# Reshaping a nanobody around a histidine on a maturase domain

A histidine in a loop of the target sits among several side chains of the starting nanobody, with helices rich in leucine and isoleucine nearby. The target is a group II intron maturase-specific domain-containing protein from Gammaproteobacteria, or possibly one domain of it. Every structure here is a model, and every effect on binding comes from a calculation rather than an experiment.

Target sequence: MSFTPAVSKAAQKAMRFKIRKLKIRMRTELNLIQLANWLNPIINGWLNYYGQFCRSELYKVFRQLNKALVRWARRKFKALSRHKTQASKLLQRIAKQHKGLFAHWRAGMTGVFAHWRAGMTGVFAHWRAGMTGVFA

Starting nanobody: QVQLQESGGGLVQAGGSLRLSCAASGSITSNYYMGWYRQAPGKQRELVAHSDSGGSTVYADSVKGRFTISRDNAKNTVYLQMNSLKPEDTAVYYCNALNLSDDYDLADYWGQGTQVTVSS

A model of the two together, with the target as the first chain:
């Protein structure tokens, strides 16, 4: 199924809104595997439905999702609460070492501090080529 | 400290089965996640299956329906039953234990790996 640019933008907005409504940061009673089990069905649904047609919108959505995971870690662990860079580096290291834990990490969406090249449409063929190469 | 001892790898014909075992020594708590990754020559290490102590599991799509992870918490042992093996399953399989209940910087343990070779 093909999507127009307007449908792709609407899909991105809906996915971002869903992430906000999940209030991932607040679920500090969950461990990381429990968090993945809760979120992976949603992430897989988005990857399966939009993965071939809305790739640029998916990159933005999953980057927002990774930032929500960083905020969750900062709330869950007092040692990280005032250390945004340390929390992001922790999640980046876990994503590099455990790519299969979250569905979007397995697909190469592992950066949380990368300055993604926003506006670089259509350049997605090698977005999994090493974390630093993809997100630099 | 946690040490991981893998067993069960080997050579098997396509369509065959193998069962991998990984016993963890030391203190394993409900916060430890145990599972299996694999790495074929020239490829990145990829998830095969992972399990928490409560029985929740994650599988790679390429193995769903053929591989089953199970966990014996009393023995601190995780198993990977591999059925309907294919040549593309050939890889070094690594046991992993991940603990996120402490300092997240250093709570990641890996076995030495066991070779699984599936001949056509």
């Amino acid at each position: 199924m093909s999507f127009t640019p307007a449908v792709s933008k609407a899909a991105q907005k809906a996915m971002r809104f869903k992430i906000r409504k999940l209030k991932i940061r607040m679920r500090t009673e969950l461990n990381l595997i429990q968090l993945a089990n809760w979120l992976n069905p949603i992430i897989n649904g988005w990857l399966n439905y939009y993965g071939q047609f809305c790739r640029s919108e998916l990159y933005k959505v999953f980057r927002q999702l990774n930032k929500a995971l960083v905020r969750w870690a900062r709330r869950k662990f007092k040692a990280l609460s005032r250390h945004k860079t340390q929390a992001s580096k922790l999640l980046q290291r876990i994503a590099k070492q455990h790519k299969g834990l979250f569905a979007h990490w397995r697909a190469g969406m592992t950066g949380v501090f990368a300055h993604w090249r926003a506006g670089m449409t259509g350049v997605f063929a090698h977005w999994r080529a090493g974390m630093t190469g993809v997100f630099a | 400290q946690v040490q991981l001892q893998e067993s069960g790898g080997g050579l098997v014909q396509a369509g065959g089965s193998l069962r991998l075992s990984c016993a963890a020594s030391g203190s394993i708590t409900s916060n430890y996640y145990m599972g299996w990754y694999r790495q074929a020559p020239g490829k990145q290490r990829e998830l095969v299956a992972h399990s928490d102590s409560g029985g929740s599991t994650v599988y790679a799509d390429s193995v769903k329906g053929r591989f089953t992870i199970s966990r014996d918490n009393a023995k601190n042992t995780v198993y990977l039953q591999m059925n309907s093996l294919k040549p593309e399953d050939t890889a070094v399989y690594y046991c992993n234990a991940l603990n996120l209940s402490d300092d997240y910087d250093l709570a990641d343990y890996w076995g030495q790996g066991t070779q699984v070779t599936v001949s056509s």

Residues are numbered sequentially along each chain, without an antibody scheme. The histidine is target H98, and the binder meets it with framework residues Y37 and W110 and with L98 of CDR3, its third antigen-binding loop. All swaps are in the binder, and each mutant is compared with the parent, the best design so far.

## 1. S51W/D108F

S51 in CDR2 grazes target I33, and D108 in CDR3 brushes target Q97 and H98. The mutant is predicted to bind worse. It has no reliable modelled pose, so its contacts are unknown. Two bulky aromatics may be hard to fit where small polar residues sat, but either swap could be responsible.

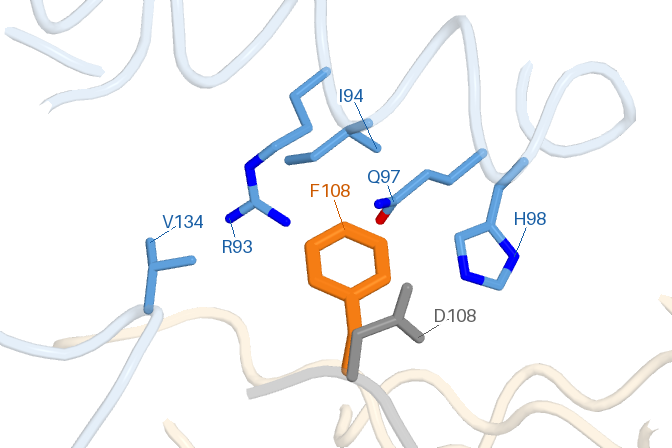
D108F near target R93, I94, Q97 and H98, with the old side chain gray, the new one orange and target residues blue. The close-ups each come from a single predicted structure, whose polar contacts are dashed; the description keeps to bonds found in a majority of the models.

## 2. Y33S/Y104E

Y33 in CDR1 lies against target N31 and I33 and hydrogen-bonds to the backbone of target L32. Y104 in CDR3 rests on target L90. Predicted binding is worse, and the complex cannot be modelled with confidence. Serine and glutamate both lack tyrosine's broad ring, so lost packing is a plausible cause at either position.

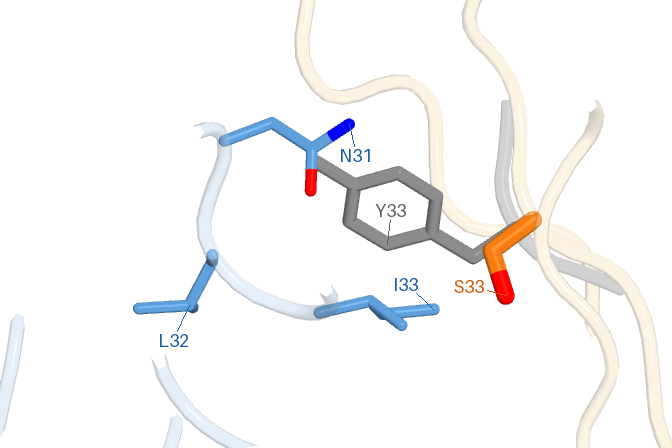
Y33S overlaid on the parent's pose, beside target N31, L32 and I33.

## 3. D105E/A107D

Neither of these CDR3 residues has a steady contact with the target. The pair of swaps is predicted to bind far better, and this mutant becomes the parent.

E105 only grazes target R93, and D107 makes no lasting contact. The gain appears next door, where binder Y104 now lies against target A79 and hydrogen-bonds to its backbone and to target H83. The swaps may favor a loop shape that seats the tyrosine, and added negative charge may suit this basic target. Their separate contributions are unknown.

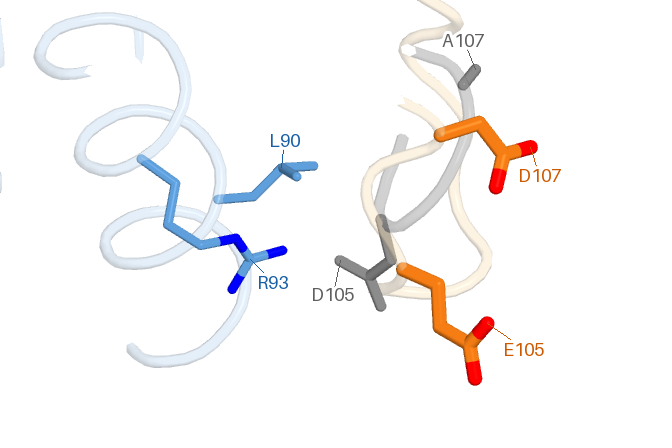
D105E and A107D with target L90 and R93.

## 4. S101Y

S101 in CDR3 makes only glancing contact with target F77. With tyrosine here, the nanobody is predicted to bind worse. The new ring gets no firmer hold on F77, and the backbone of binder Y104 loses a hydrogen bond to target R93. The extra bulk seems to disturb the loop without adding useful packing.

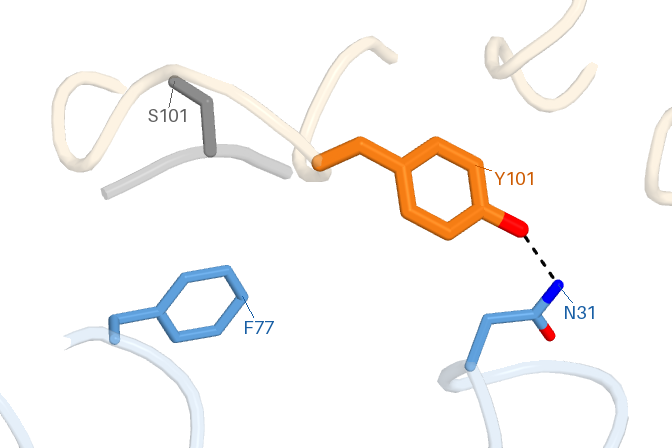
S101Y near target N31 and F77, with the parent overlaid on the mutant's pose.

## 5. Y104K

Y104 nestles among target A79, L80, H83 and Q86. It hydrogen-bonds to H83 and the A79 backbone, and through its own backbone to target R93. The lysine mutant is predicted to bind far worse and yields no dependable pose. This lone swap shows that the position matters, probably because a flexible, charged chain cannot replace a flat ring tipped with a hydroxyl.

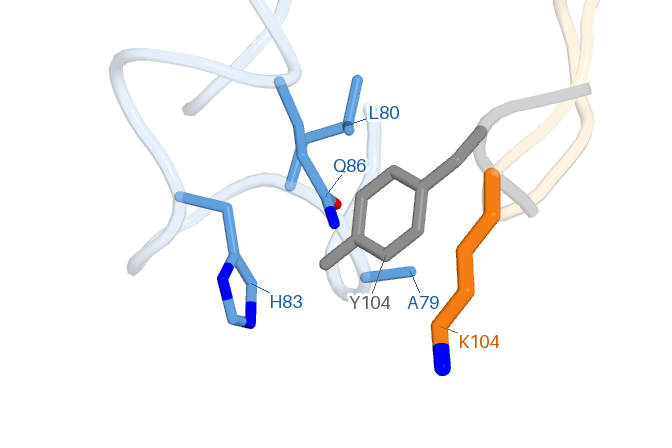
Y104K among target A79, L80, H83 and Q86.

## 6. N96A/D108W

N96, at the base of CDR3, just reaches target H98, while D108 now presses against that histidine and hydrogen-bonds to it. Predicted binding is far worse, with no trustworthy pose to inspect. Tryptophan cannot accept a hydrogen bond as aspartate does, although the loss of N96 could also unsettle the loop.

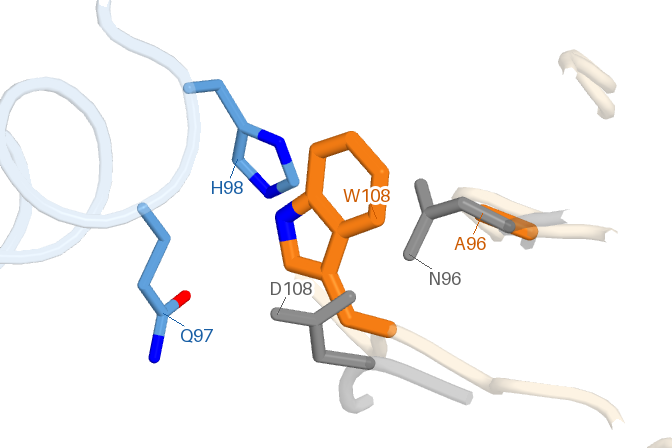
D108W and N96A beside target Q97 and H98.

## 7. N96D/Y104R

N96 again gives up a light touch on target H98, and Y104 its seat among target A79, L80, H83 and Q86. This mutant, too, is predicted to bind far worse. Its placement is uncertain. Arginine may fit the tyrosine's site as poorly as lysine apparently does, but the new charge at binder position 96 prevents a clean comparison.

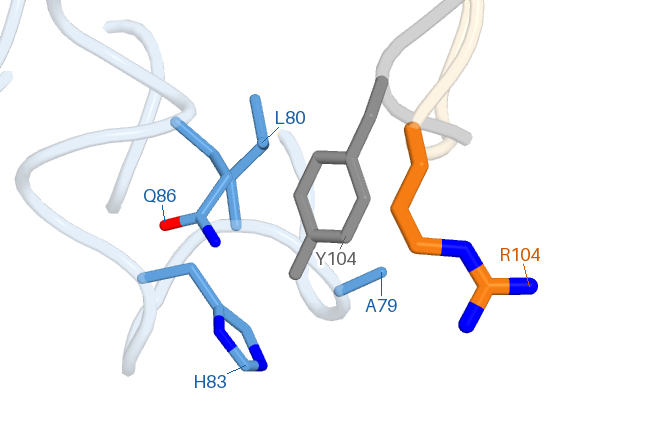
Y104R overlaid on the parent's pose, among target A79, L80, H83 and Q86.

## 8. D102S/D108E

D102 in CDR3 leans on target F77, and D108 both touches and hydrogen-bonds to target H98. Together the swaps are predicted to make binding far worse. S102 has no steady contact, while E108 keeps the hydrogen bond but loses the close packing. Keeping that bond is evidently not enough, and either lost contact might explain the drop.

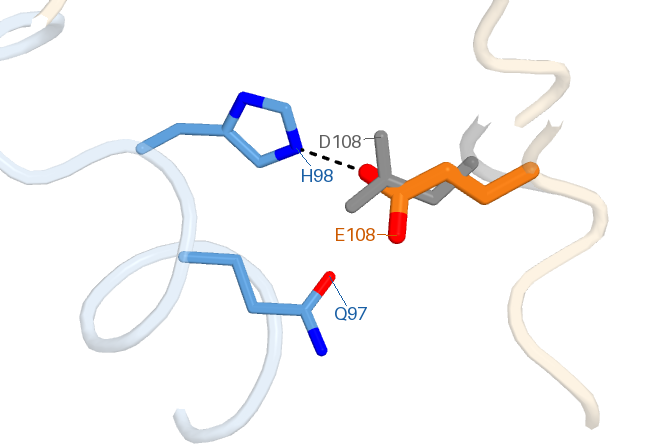
D108E next to target Q97 and H98.

## 9. M34L

M34 in CDR1 has no steady target contact. The leucine mutant is predicted to bind better and takes over as the parent. L34 stays off the target too, but framework residue L47 gains contact with target L101. This position usually points into a nanobody's core, so altered internal packing may adjust the binding face indirectly.

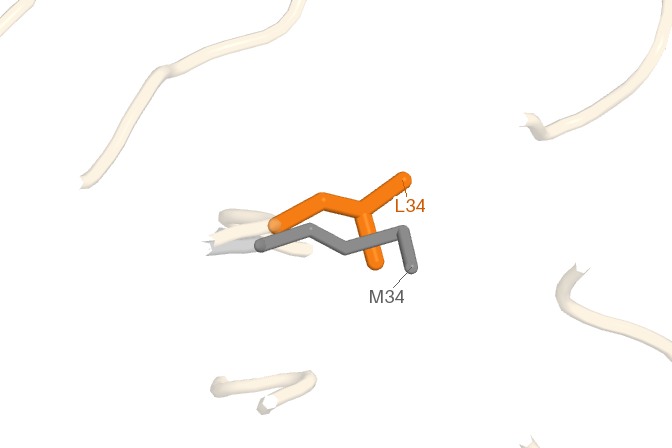
M34L, with no target residue close enough to be drawn.

## 10. L106N

L106 in CDR3 lies across target L90, R93 and I94. With asparagine, the design is predicted to bind far worse, and no convincing pose emerges. The two side chains are similar in size, which points to polarity as the problem. An amide is a poor partner for leucine, isoleucine and the hydrocarbon stem of arginine.

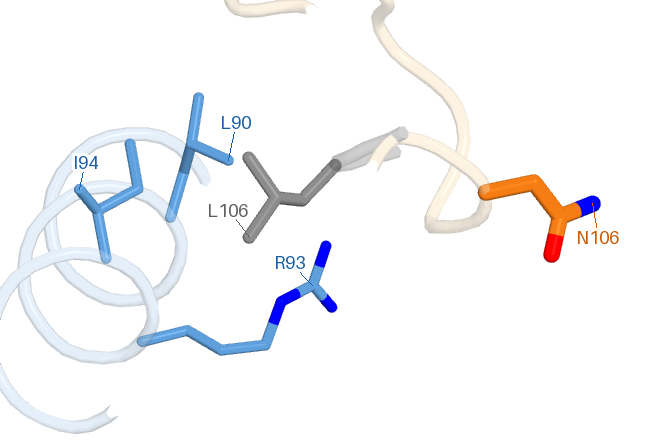
L106N overlaid on the parent's pose, against target L90, R93 and I94.

## 11. S56G/Y104F

S56 in CDR2 skims target I33, Q34 and N37. In this parent, Y104 rests against target A79, L80 and Q86. The mutant is predicted to bind far worse, and its pose is unresolved. Phenylalanine keeps the ring but drops the hydroxyl, which may matter, though this parent's model shows no steady hydrogen bond from it. Glycine could instead be loosening CDR2.

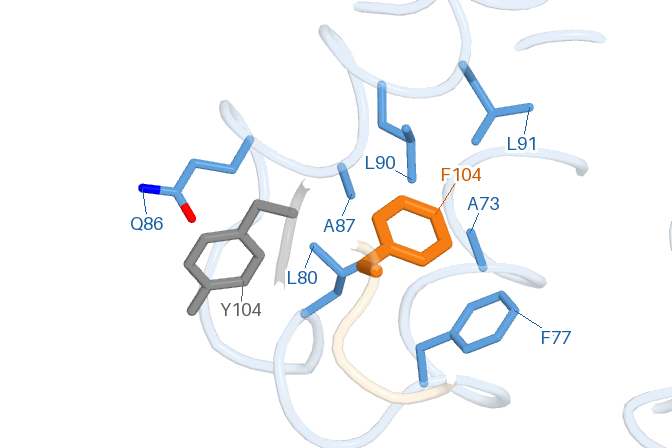
Y104F overlaid on the parent's pose, near target F77, L80, Q86 and L90.

## 12. L100M/D103R

Within CDR3, L100 sits in a hydrophobic patch formed by target L32, W72, F77 and I94, while D103 has no steady contact. Binding is predicted to be better, so both swaps are carried forward. M100 meets the same residues as leucine did, and R103 stays clear of the target. Flexible methionine may fit the patch more closely, but the contacts do not explain the gain or say which swap earns it.

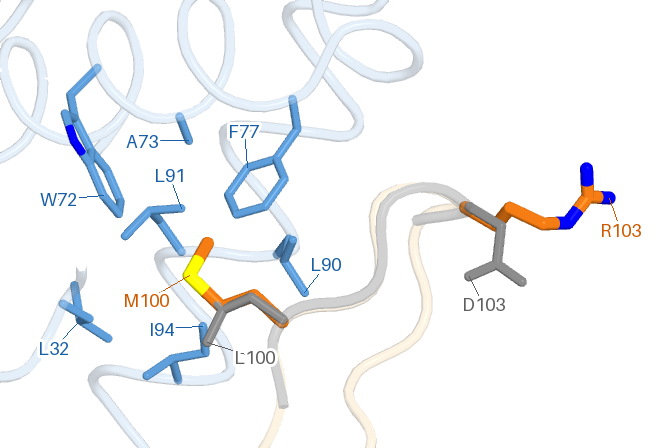
L100M and D103R, with target L32, W72, F77 and I94.

## 13. V58A/D108T

V58 in CDR2 touches target I33, and D108 holds its hydrogen bond and packing with target H98. The prediction is for far worse binding, without a reliable pose. Alanine shortens a hydrophobic contact and threonine removes a carboxylate, so either side of the interface could be weakened.

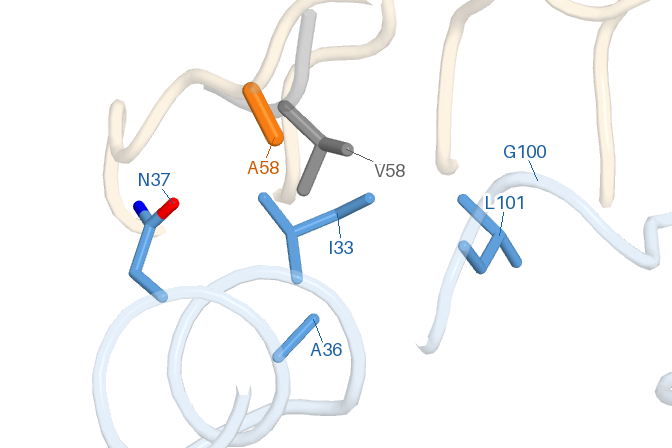
V58A overlaid on the parent's pose, near target I33, A36 and N37.

## 14. L98F

Binder L98 lies against target H98. The phenylalanine mutant is predicted to bind better and becomes the new parent. F98 keeps the histidine contact and extends to target L32 and L101, suggesting that the ring fills hydrophobic space that leucine leaves open. The gain comes even though binder D52 and V58 lose contact with target I33, and binder L106 with target L90.

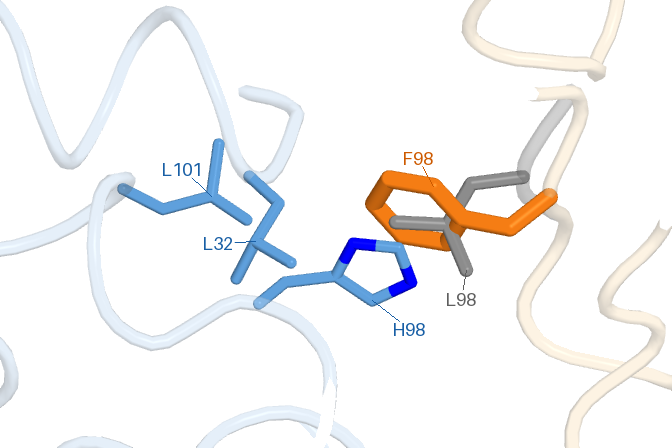
L98F among target L32, H98 and L101.

## 15. T57I

T57 in CDR2 hydrogen-bonds through its backbone to target N37. The mutant is predicted to bind about as well as the parent, which stays in place. I57 keeps the bond, as expected when the side chain takes no part in it. The backbone of binder Y104 also regains its bond to target R93, with no clear net benefit.

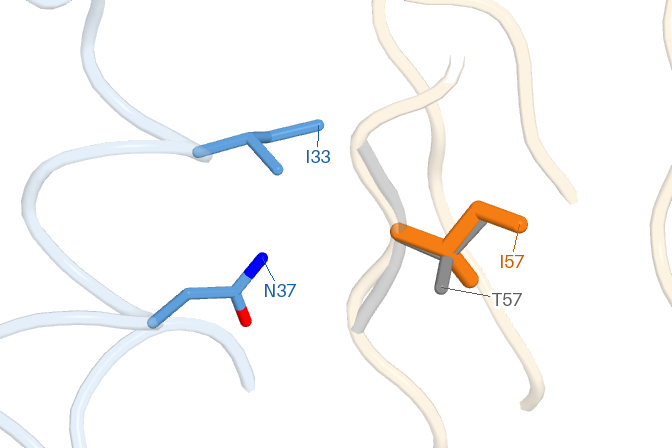
T57I beside target I33 and N37.

## 16. Y33W

Y33 covers target N31, L32 and I33 and hydrogen-bonds to the L32 backbone. Tryptophan here is predicted to bind far worse. W33 retains only target I33, and binder D52 loses contact with target N31, although binder F98 picks up target I94. The larger ring lacks tyrosine's hydroxyl and apparently cannot reproduce its fit, so being aromatic is not sufficient.

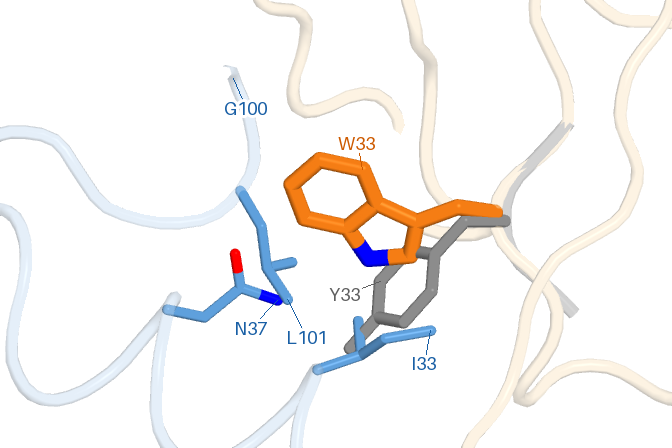
W33 of the Y33W mutant near target I33, N37, G100 and L101, with the parent overlaid.

## 17. H50Y/D108G

H50 in CDR2 lightly touches target I33 and L101, and D108 hydrogen-bonds to target H98. This mutant is predicted to bind far worse.

Y50 settles against target I33 and L101 and forms its own hydrogen bond to target H98, and binder V58, F98 and L106 gain packing. However, G108 makes no steady contact, binder F98 loses target L101, and binder Y104 loses target L80 and its bond to target H83. The new contacts seem not to make up for a disturbed CDR3, which either swap could cause.

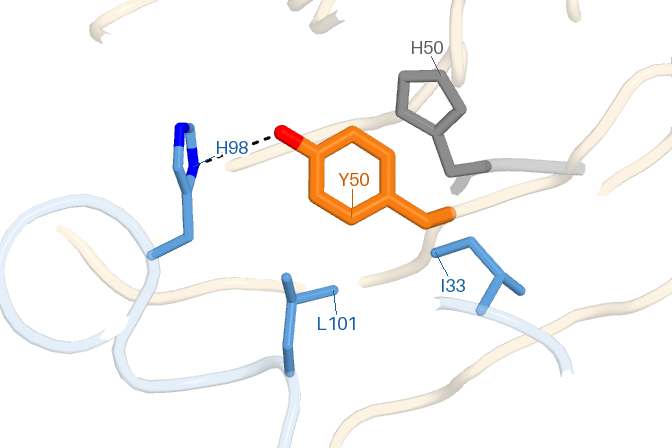
H50Y among target I33, H98 and L101.

## The resulting design

The best design is mutant 14, which carries M34L/L98F/L100M/D103R/D105E/A107D. It has a confidently modelled interface and is predicted to bind far better than the start.

Final nanobody: QVQLQESGGGLVQAGGSLRLSCAASGSITSNYYLGWYRQAPGKQRELVAHSDSGGSTVYADSVKGRFTISRDNAKNTVYLQMNSLKPEDTAVYYCNAFNMSDRYELDDYWGQGTQVTVSS

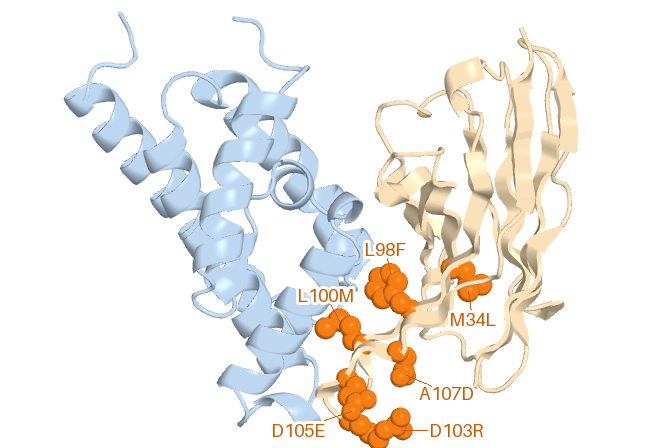
The final complex, with the target pale blue, the binder pale orange and side chains that differ from the start as orange spheres.

## What this target wants

The predictions favor surrounding target H98 with binder Y37, F98 and W110, plus a hydrogen bond from D108. Every mutant that replaces D108 is predicted to bind worse, though always alongside another swap.

The target's hydrophobic surface calls for nonpolar partners: phenylalanine at binder position 98 for target L32 and L101, methionine or leucine at 100 for target W72, F77 and I94, and leucine at 106 for target R93 and I94. Tyrosine is favored at binder positions 33 and 104, where it combines packing with hydrogen bonds, near target L32 and target A79 and H83 respectively. At the edges, binder L47 meets target G100 and L101, binder D52 and the T57 backbone bond to target N31 and N37 respectively, and binder D61 forms a salt bridge with target R106.

The models argue against positive charge at binder position 104, a polar residue at 106, tryptophan at 33 and tyrosine at 101. They also favor L34 and the E105/D107 pair, which hardly touch the target but may position the residues that do.